# A nanobody against indolepyruvate oxidoreductase subunit IorB

The target is indolepyruvate oxidoreductase subunit IorB: MEKLNIMIVGVGGQGTLLASRVLGNVAMKMDYDVKVSEVHGMAQRGGSVVTYVKLGDKVYSPIIEKGEADIIIAFEKLEALRWIEYLKEDGTLILNDQRIDPMPVITGKAKYPENIVKKIKNNYKNVISIDALQIAKECGNIKAVNTVLLGILAKSTSIGKEVWLESLKENVPAKALDVNLKAFEAGYSA

The starting nanobody, numbered sequentially like the target, is: EVKLVESGGGLVQPGGSLRLSCAASGGISDVRIDGWYRQTPGKQRDLVADILSERLINYGDSVKGRFTISRDNTKNTVYLQMNSLKPEDTAVYYCAREDISLSPSKYEVSSYWGQGTQVTVSS

Predicted structure:
């Protein structure tokens, strides 16, 4: 069994916690060793969130270092740019084409970097870029962005689709299950 | 605070070469995007080239293959090697830098610009 290093990066409030819980549960269902480590800024809103998920036969350290990530799931474009150097040369970037301005950009003290998706695609070969917010809206709930991205993640691994679906069903409320199943399928088929 | 000073501009004949330098004073950042932009009178600044890392370098379409951006982190300096210069390359060239923090407790972007250096390509 090969080691899989996954980074989940985003802005507070984007639902990265559900994504990390489902992924951790998938690892457990596969009887993998797994370590999950989440770091966020003291500001609960608008701050950066980074989650390291390492899984395999044996995991010794919770930290992913530069060039070690097999997959980066970026919930926001600037976050993708901030963490891109952590991606392996042949690694996969799953990128939500969404912009959330940091405070210096909001106040006019800095500019949001332009053409992030184009610049990354010009230089990295395995990039899946999607407007997951729009897809989640079409599935019936804009809060299902995380589940759209989970579907893309599931397609990007060798772990069977049914394992992901079981984990999702266990981690979402029953009343939200239908929307999240639609969102997952939309991401998986994307 | 970061201060950027351009040098190396001037008058050159078509087909010639120039090397622009941008010396930075101050600043430490986790992620740094260094770039060159150019502006002709009455137009907005256009991206010429930028560099985040050796794996993430981008060029404007009109300069690709002729210009090369590089940087020397030990000298805190960014370079633009301009070869096969054309009259259309005549412009004021500005260096720019964006500093992006990786600190989990702080989500920051800072933008800095130099004063510009004139490049004129004419016979």
């Amino acid at each position: 069994m090969e080691k899989l290093n996954i980074m989940i990066v985003g802005v507070g409030g984007q639902g990265t916690l559900l994504a990390s819980r489902v992924l951790g549960n998938v690892a457990m269902k596969m009887d993998y060793d797994v370590k999950v480590s989440e770091v966020h800024g003291m500001a609960q809103r608008g701050g950066s969130v980074v989650t390291y998920v390492k899984l395999g036969d044996k995991v010794y350290s919770p930290i992913i270092e530069k060039g070690e990530a097999d997959i980066i799931i970026a919930f926001e474009k600037l976050e993708a740019l901030r963490w891109i150097e952590y991606l392996k040369e042949d690694g996969t970037l799953i990128l939500n084409d969404q912009r959330i301005d940091p405070m210096p950009v909001i106040t006019g003290k800095a500019k949001y970097p332009e053409n992030i998706v184009k610049k990354i695609k010009n230089n990295y070969k395995n990039v899946i870029s999607i407007d997951a917010l729009q897809i989640a809206k079409e599935c019936g709930n804009i809060k299902a962005v995380n589940t759209v991205l989970l579907g893309i993640l599931a397609k990007s691994t060798s772990i069977g689709k049914e394992v992901w679906l079981e984990s999702l069903k266990e981690n979402v409320p029953a009343k939200a299950l239908d929307v999240n199943l639609k969102a997952f399928e939309a991401g998986y088929s994307a | 605070e970061v201060k950027l000073v351009e040098s190396g501009g001037g008058l050159v004949q078509p087909g010639g070469s120039l090397r622009l330098s941008c010396a930075a004073s101050g600043g430490i950042s986790d992620v740094r995007i260094d770039g060159w932009y150019r502006q002709t009178p009455g137009k907005q600044r256009d991206l010429v080239a930028d560099i985040l890392s050796e794996r993430l370098i981008n060029y404007g379409d009109s300069v690709k293959g002729r210009f090369t951006i590089s940087r020397d982190n030990t000298k805190n300096t960014v370079y633009l090697q301009m070869n096969s210069l054309k009259p259309e390359d005549t412009a004021v060239y500005y260096c720019a830098r964006e500093d992006i923090s990786l600190s989990p407790s702080k989500y920051e972007v800072s933008s800095y610009w130099g004063q510009g250096t004139q490049v004129t390509v004419s016979s």

All structures and binding effects described here are computed predictions, not laboratory measurements.

## The CDR2 edge

What happens when CDR2 of the nanobody takes the mutation L56P? It is predicted to be strongly deleterious. L56 rests against target Y124, and with proline there is no reliable model of the complex. Lost packing or a constrained backbone could be responsible.

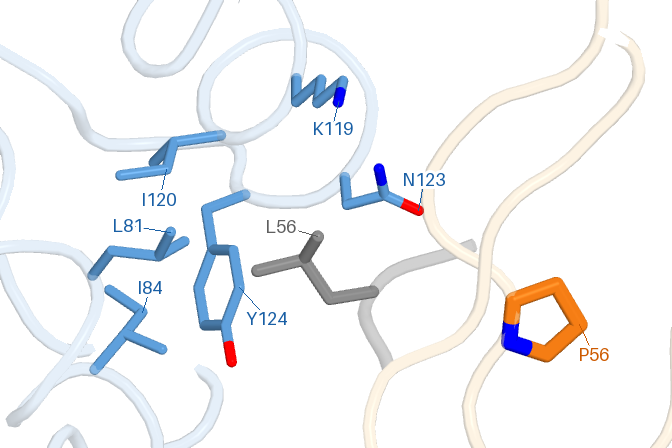
L56P laid onto the earlier pose near target L81, I84 and Y124, with the old side chain gray, the new one orange and target residues blue. Here and below, any dashes link polar atoms that lie close in one sampled model; a bond that most other predictions lack is treated as absent in the text.

How does S53R fare in the same loop? This mutation is also predicted to be strongly deleterious. S53 lies against target E85, an apparently good partner for arginine, yet the mutant cannot be placed with confidence. A nearby opposite charge does not guarantee a salt bridge.

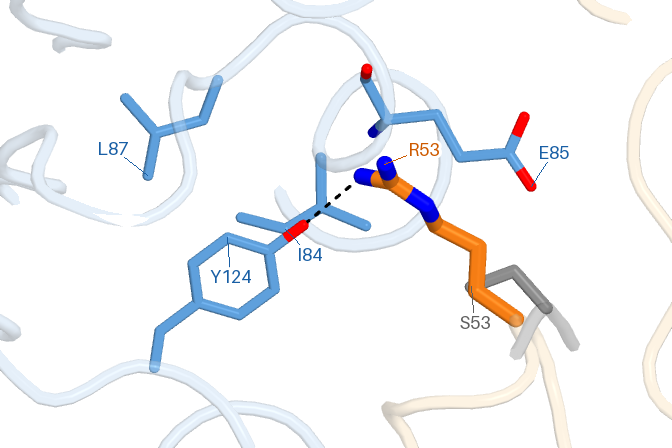
S53R beside target I84, E85, L87 and Y124.

Can one positive residue stand in for another, as in R55K? The swap is predicted to be deleterious. R55 hydrogen-bonds to the backbone of target L87 and E89 and lies against E89 and Y124. Lysine trades these contacts for a salt bridge with E89, while binder P104 gains contact with target S48. Arginine's flat, multi-donor tip probably suits this target loop better.

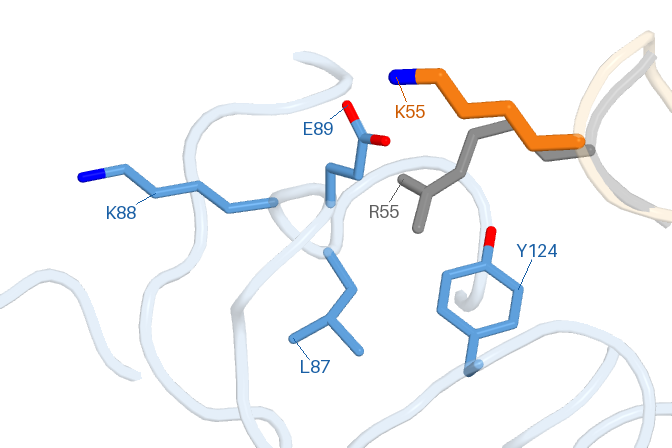
R55K with target L87, K88, E89 and Y124.

What about I57P, further along CDR2? The predicted effect is strongly deleterious, and no dependable complex emerges. I57 uses its backbone to hydrogen-bond with target N123. Proline lacks an amide hydrogen and restricts backbone shape, either of which could disrupt that arrangement.

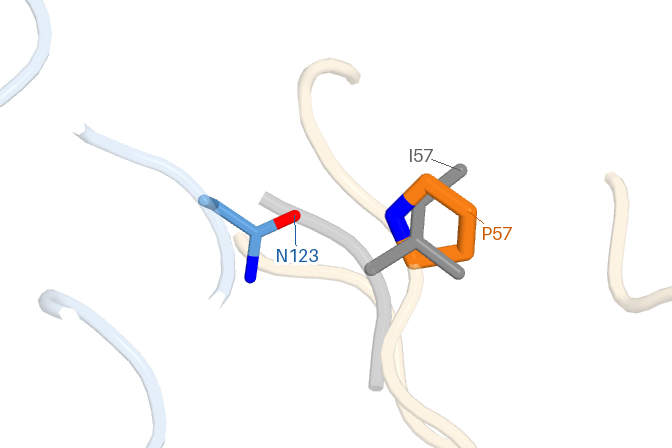
I57P laid onto the earlier pose beside target N123.

## CDR3 and CDR2 along the target helices

Does shortening an acidic CDR3 side chain with E108D matter? It is predicted to be beneficial, and this mutant becomes the working design. E108 only grazes target P104, whereas D108 sits against it and makes a backbone hydrogen bond to target R82. Binder Y107 also gains target G47 and S48, and binder S111 gains target A110, although binder V31 leaves R82. The shorter side chain may let the loop settle more closely.

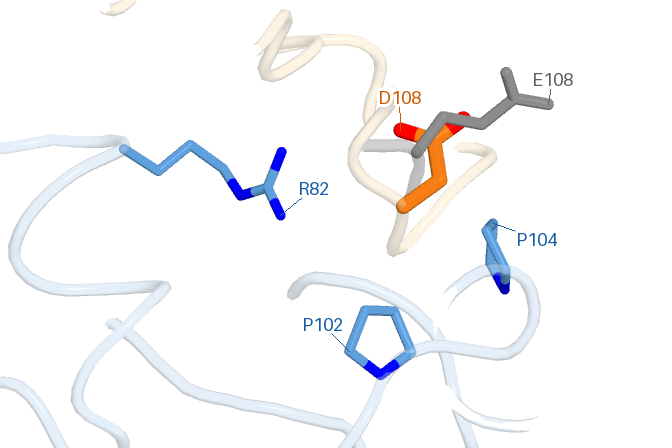
E108D with target R82, P102 and P104.

Back in CDR2, what does the polar substitution L56Q do? It is predicted to be strongly deleterious. In the working design, L56 contacts target I84 and Y124, while the mutant has no trustworthy placement. An amide is probably a poor match for that hydrophobic surface.

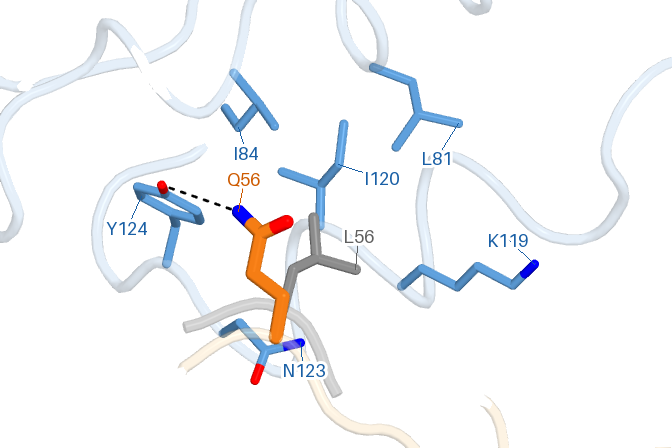
L56Q among target L81, I84, K119, I120, N123 and Y124.

And if I100R puts a charge into CDR3? The prediction is again strongly deleterious, with the complex left uncertain. Binder I100 nestles against target L78 and R82. Arginine would bring a positive charge beside both a leucine and another arginine, a plausible source of the penalty.

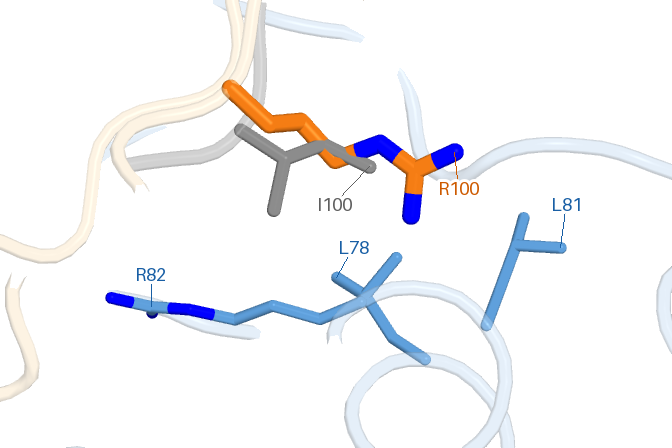
I100R against target L78, L81 and R82.

What follows from D50Y, which trades a CDR2 acid for an aromatic ring? This change is predicted to be strongly deleterious. D50 forms a salt bridge with target K119, and the mutant yields no convincing bound arrangement. Lost charge pairing is a likely cause, though added bulk may contribute.

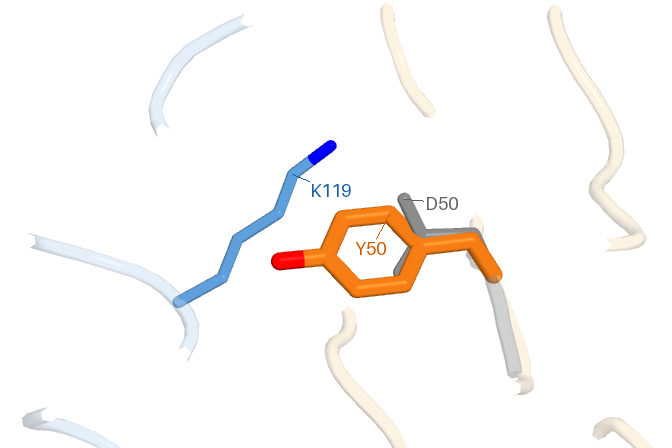
D50Y laid onto the earlier pose beside target K119.

## Around target P113 and N123

How much can moving one methyl group do, as I33L does in CDR1? It is predicted to be strongly beneficial, and it joins E108D in the working design. I33 only brushes target L81 and P113, while L33 packs against P113. Leucine's shape may fit the proline ring better. Binder N58 loses its hydrogen bond to target N123, however, and the contacts do not fully explain so large a gain.

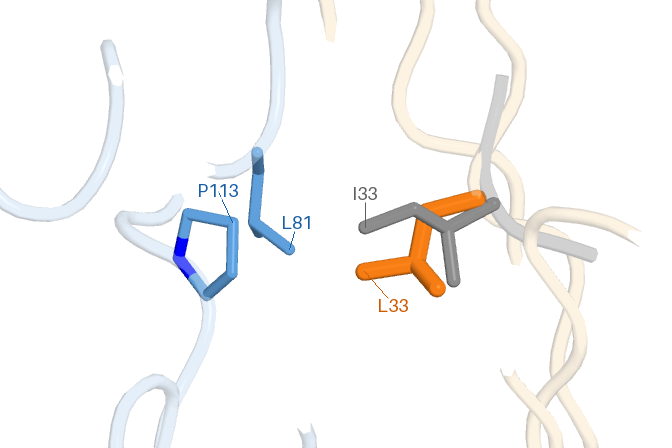
I33L with target L81 and P113.

What would you expect from I57S in CDR2? The mutation is predicted to be neutral and is not kept. Serine preserves the backbone hydrogen bond to target N123, suggesting that proline's problem lies in the main chain.

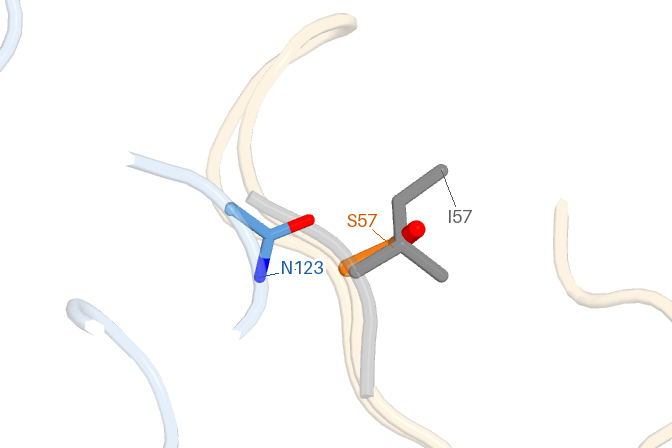
I57S beside target N123.

How does CDR3 respond to the much larger side chain of E98W? The predicted effect is beneficial, and the working design takes it on. E98 hardly reaches target K111, whereas W98 hydrogen-bonds to its backbone and leans on target P113. Tryptophan offers both a hydrogen-bond donor and a broad ring, which seems to suit this loop. Binder R55 also gains a bond to the backbone of target K88.

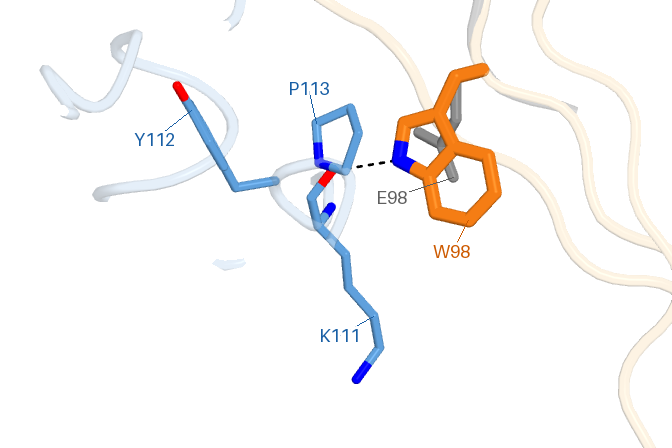
E98W with target K111, Y112 and P113.

## The CDR2 surface and the CDR3 tip

What does tyrosine do in CDR2 as S53Y? It is predicted to be neutral, so serine stays. Y53 keeps the contact with target E85 and hydrogen-bonds to target Y124, while binder L56 picks up target I84. In exchange, binder L52 leaves E85, and R55 loses its bonds to the backbone of target K88 and E89. These changes may cancel, and bulk alone seems not to explain the S53R result.

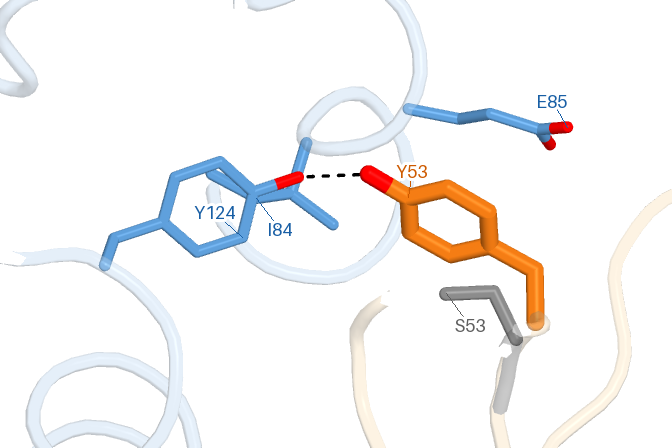
S53Y beside target I84, E85 and Y124.

Does adding an acid to CDR3 with S105D change anything? The prediction is neutral, and the mutation is set aside. S105 skims target G41, M42 and A43, and aspartate skims only M42, so little appears to be at stake.

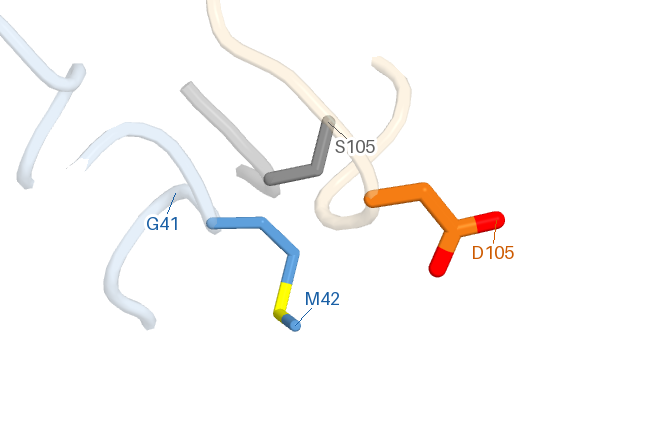
S105D near target G41 and M42.

What if L56S shrinks the CDR2 leucine? That is predicted to be deleterious, though less severely than proline or glutamine in their earlier backgrounds. L56 now contacts target N123 and Y124, and serine retains only N123. Binder L52 and S53 both lose target E85, while binder N58 regains its bond to N123 but loses one to the backbone of target K119. Leucine's hydrophobic packing may help seat the whole loop.

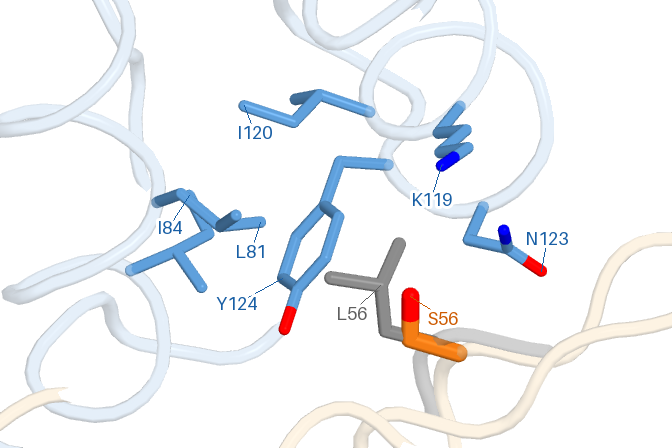
L56S among target L81, I84, K119, I120, N123 and Y124.

Would a longer, nonpolar side chain in CDR3, S105M, make a difference? It is predicted to be neutral and is not carried forward. Like serine, methionine makes only glancing contacts, here with target H40, G41, M42 and G47. Binder Y107 gains contact with target S48 without evident benefit.

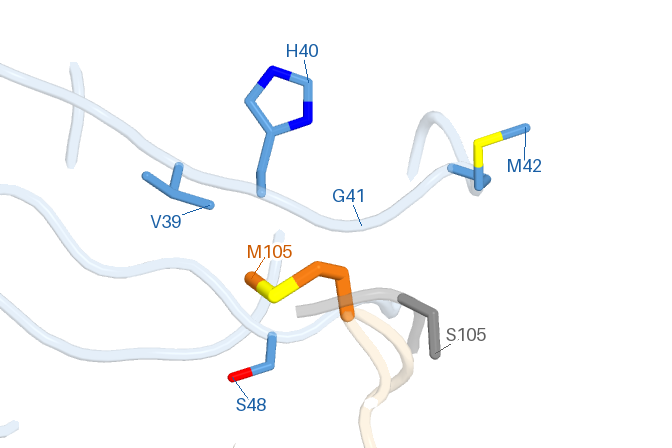
S105M near target V39, H40, G41, M42 and S48.

How does a long, charged side chain fare in CDR2 as I57R? The predicted effect is neutral, and isoleucine remains. The backbone hydrogen bond to target N123 survives, as it does with serine. Nearby, binder R55 exchanges a bond to the backbone of target K88 for one to that of N123, and binder L56 adds target I84.

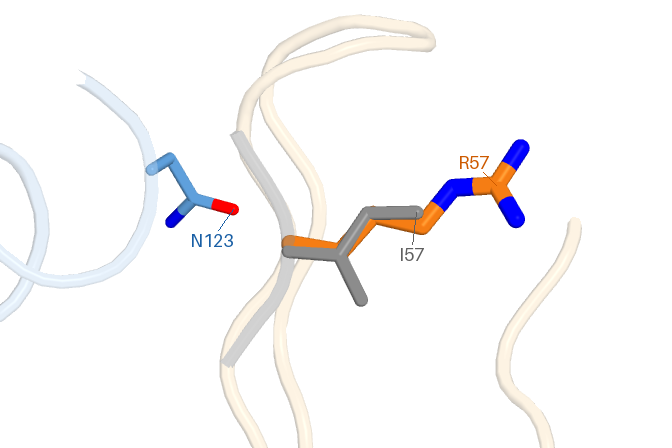
I57R beside target N123.

## The whole interface

The best design of the series carries I33L+E98W+E108D, a combination predicted to be strongly beneficial relative to the start.

Its sequence is: EVKLVESGGGLVQPGGSLRLSCAASGGISDVRLDGWYRQTPGKQRDLVADILSERLINYGDSVKGRFTISRDNTKNTVYLQMNSLKPEDTAVYYCARWDISLSPSKYDVSSYWGQGTQVTVSS

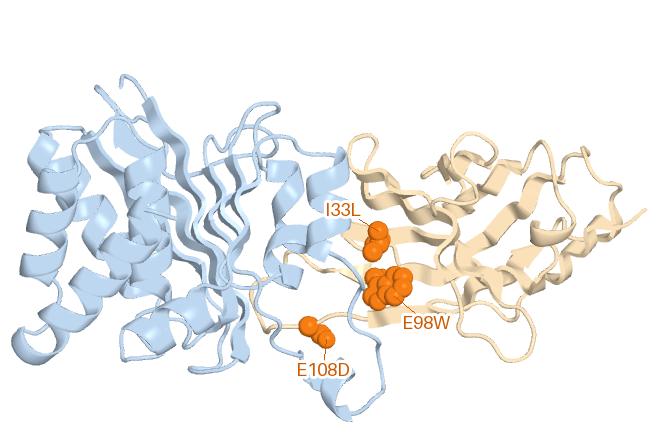
The final complex, with the target pale blue, the binder pale orange and the side chains of L33, W98 and D108 as orange spheres.

So what does this target want from a binder? In CDR2, the predictions favor an acid at position 50 for target K119, arginine at 55 for the backbone around target E89, and leucine at 56 against target Y124. Position 57 appears to need its backbone hydrogen bond more than any particular side chain. Around target P113, they favor leucine at binder position 33 and tryptophan at 98.

Elsewhere in CDR3, they favor hydrophobic isoleucine at 100 against target L78, L81 and R82, and aspartate over glutamate at 108, while position 105 tolerates varied chemistry. Binder L52, N58, S101, L102, P104, Y107, V109 and S111 also support the modelled interface, but their preferences are untested.

The predictions argue against proline at binder positions 56 and 57, polar replacements at 56, arginine at 53 or 100, lysine at 55 and tyrosine at 50.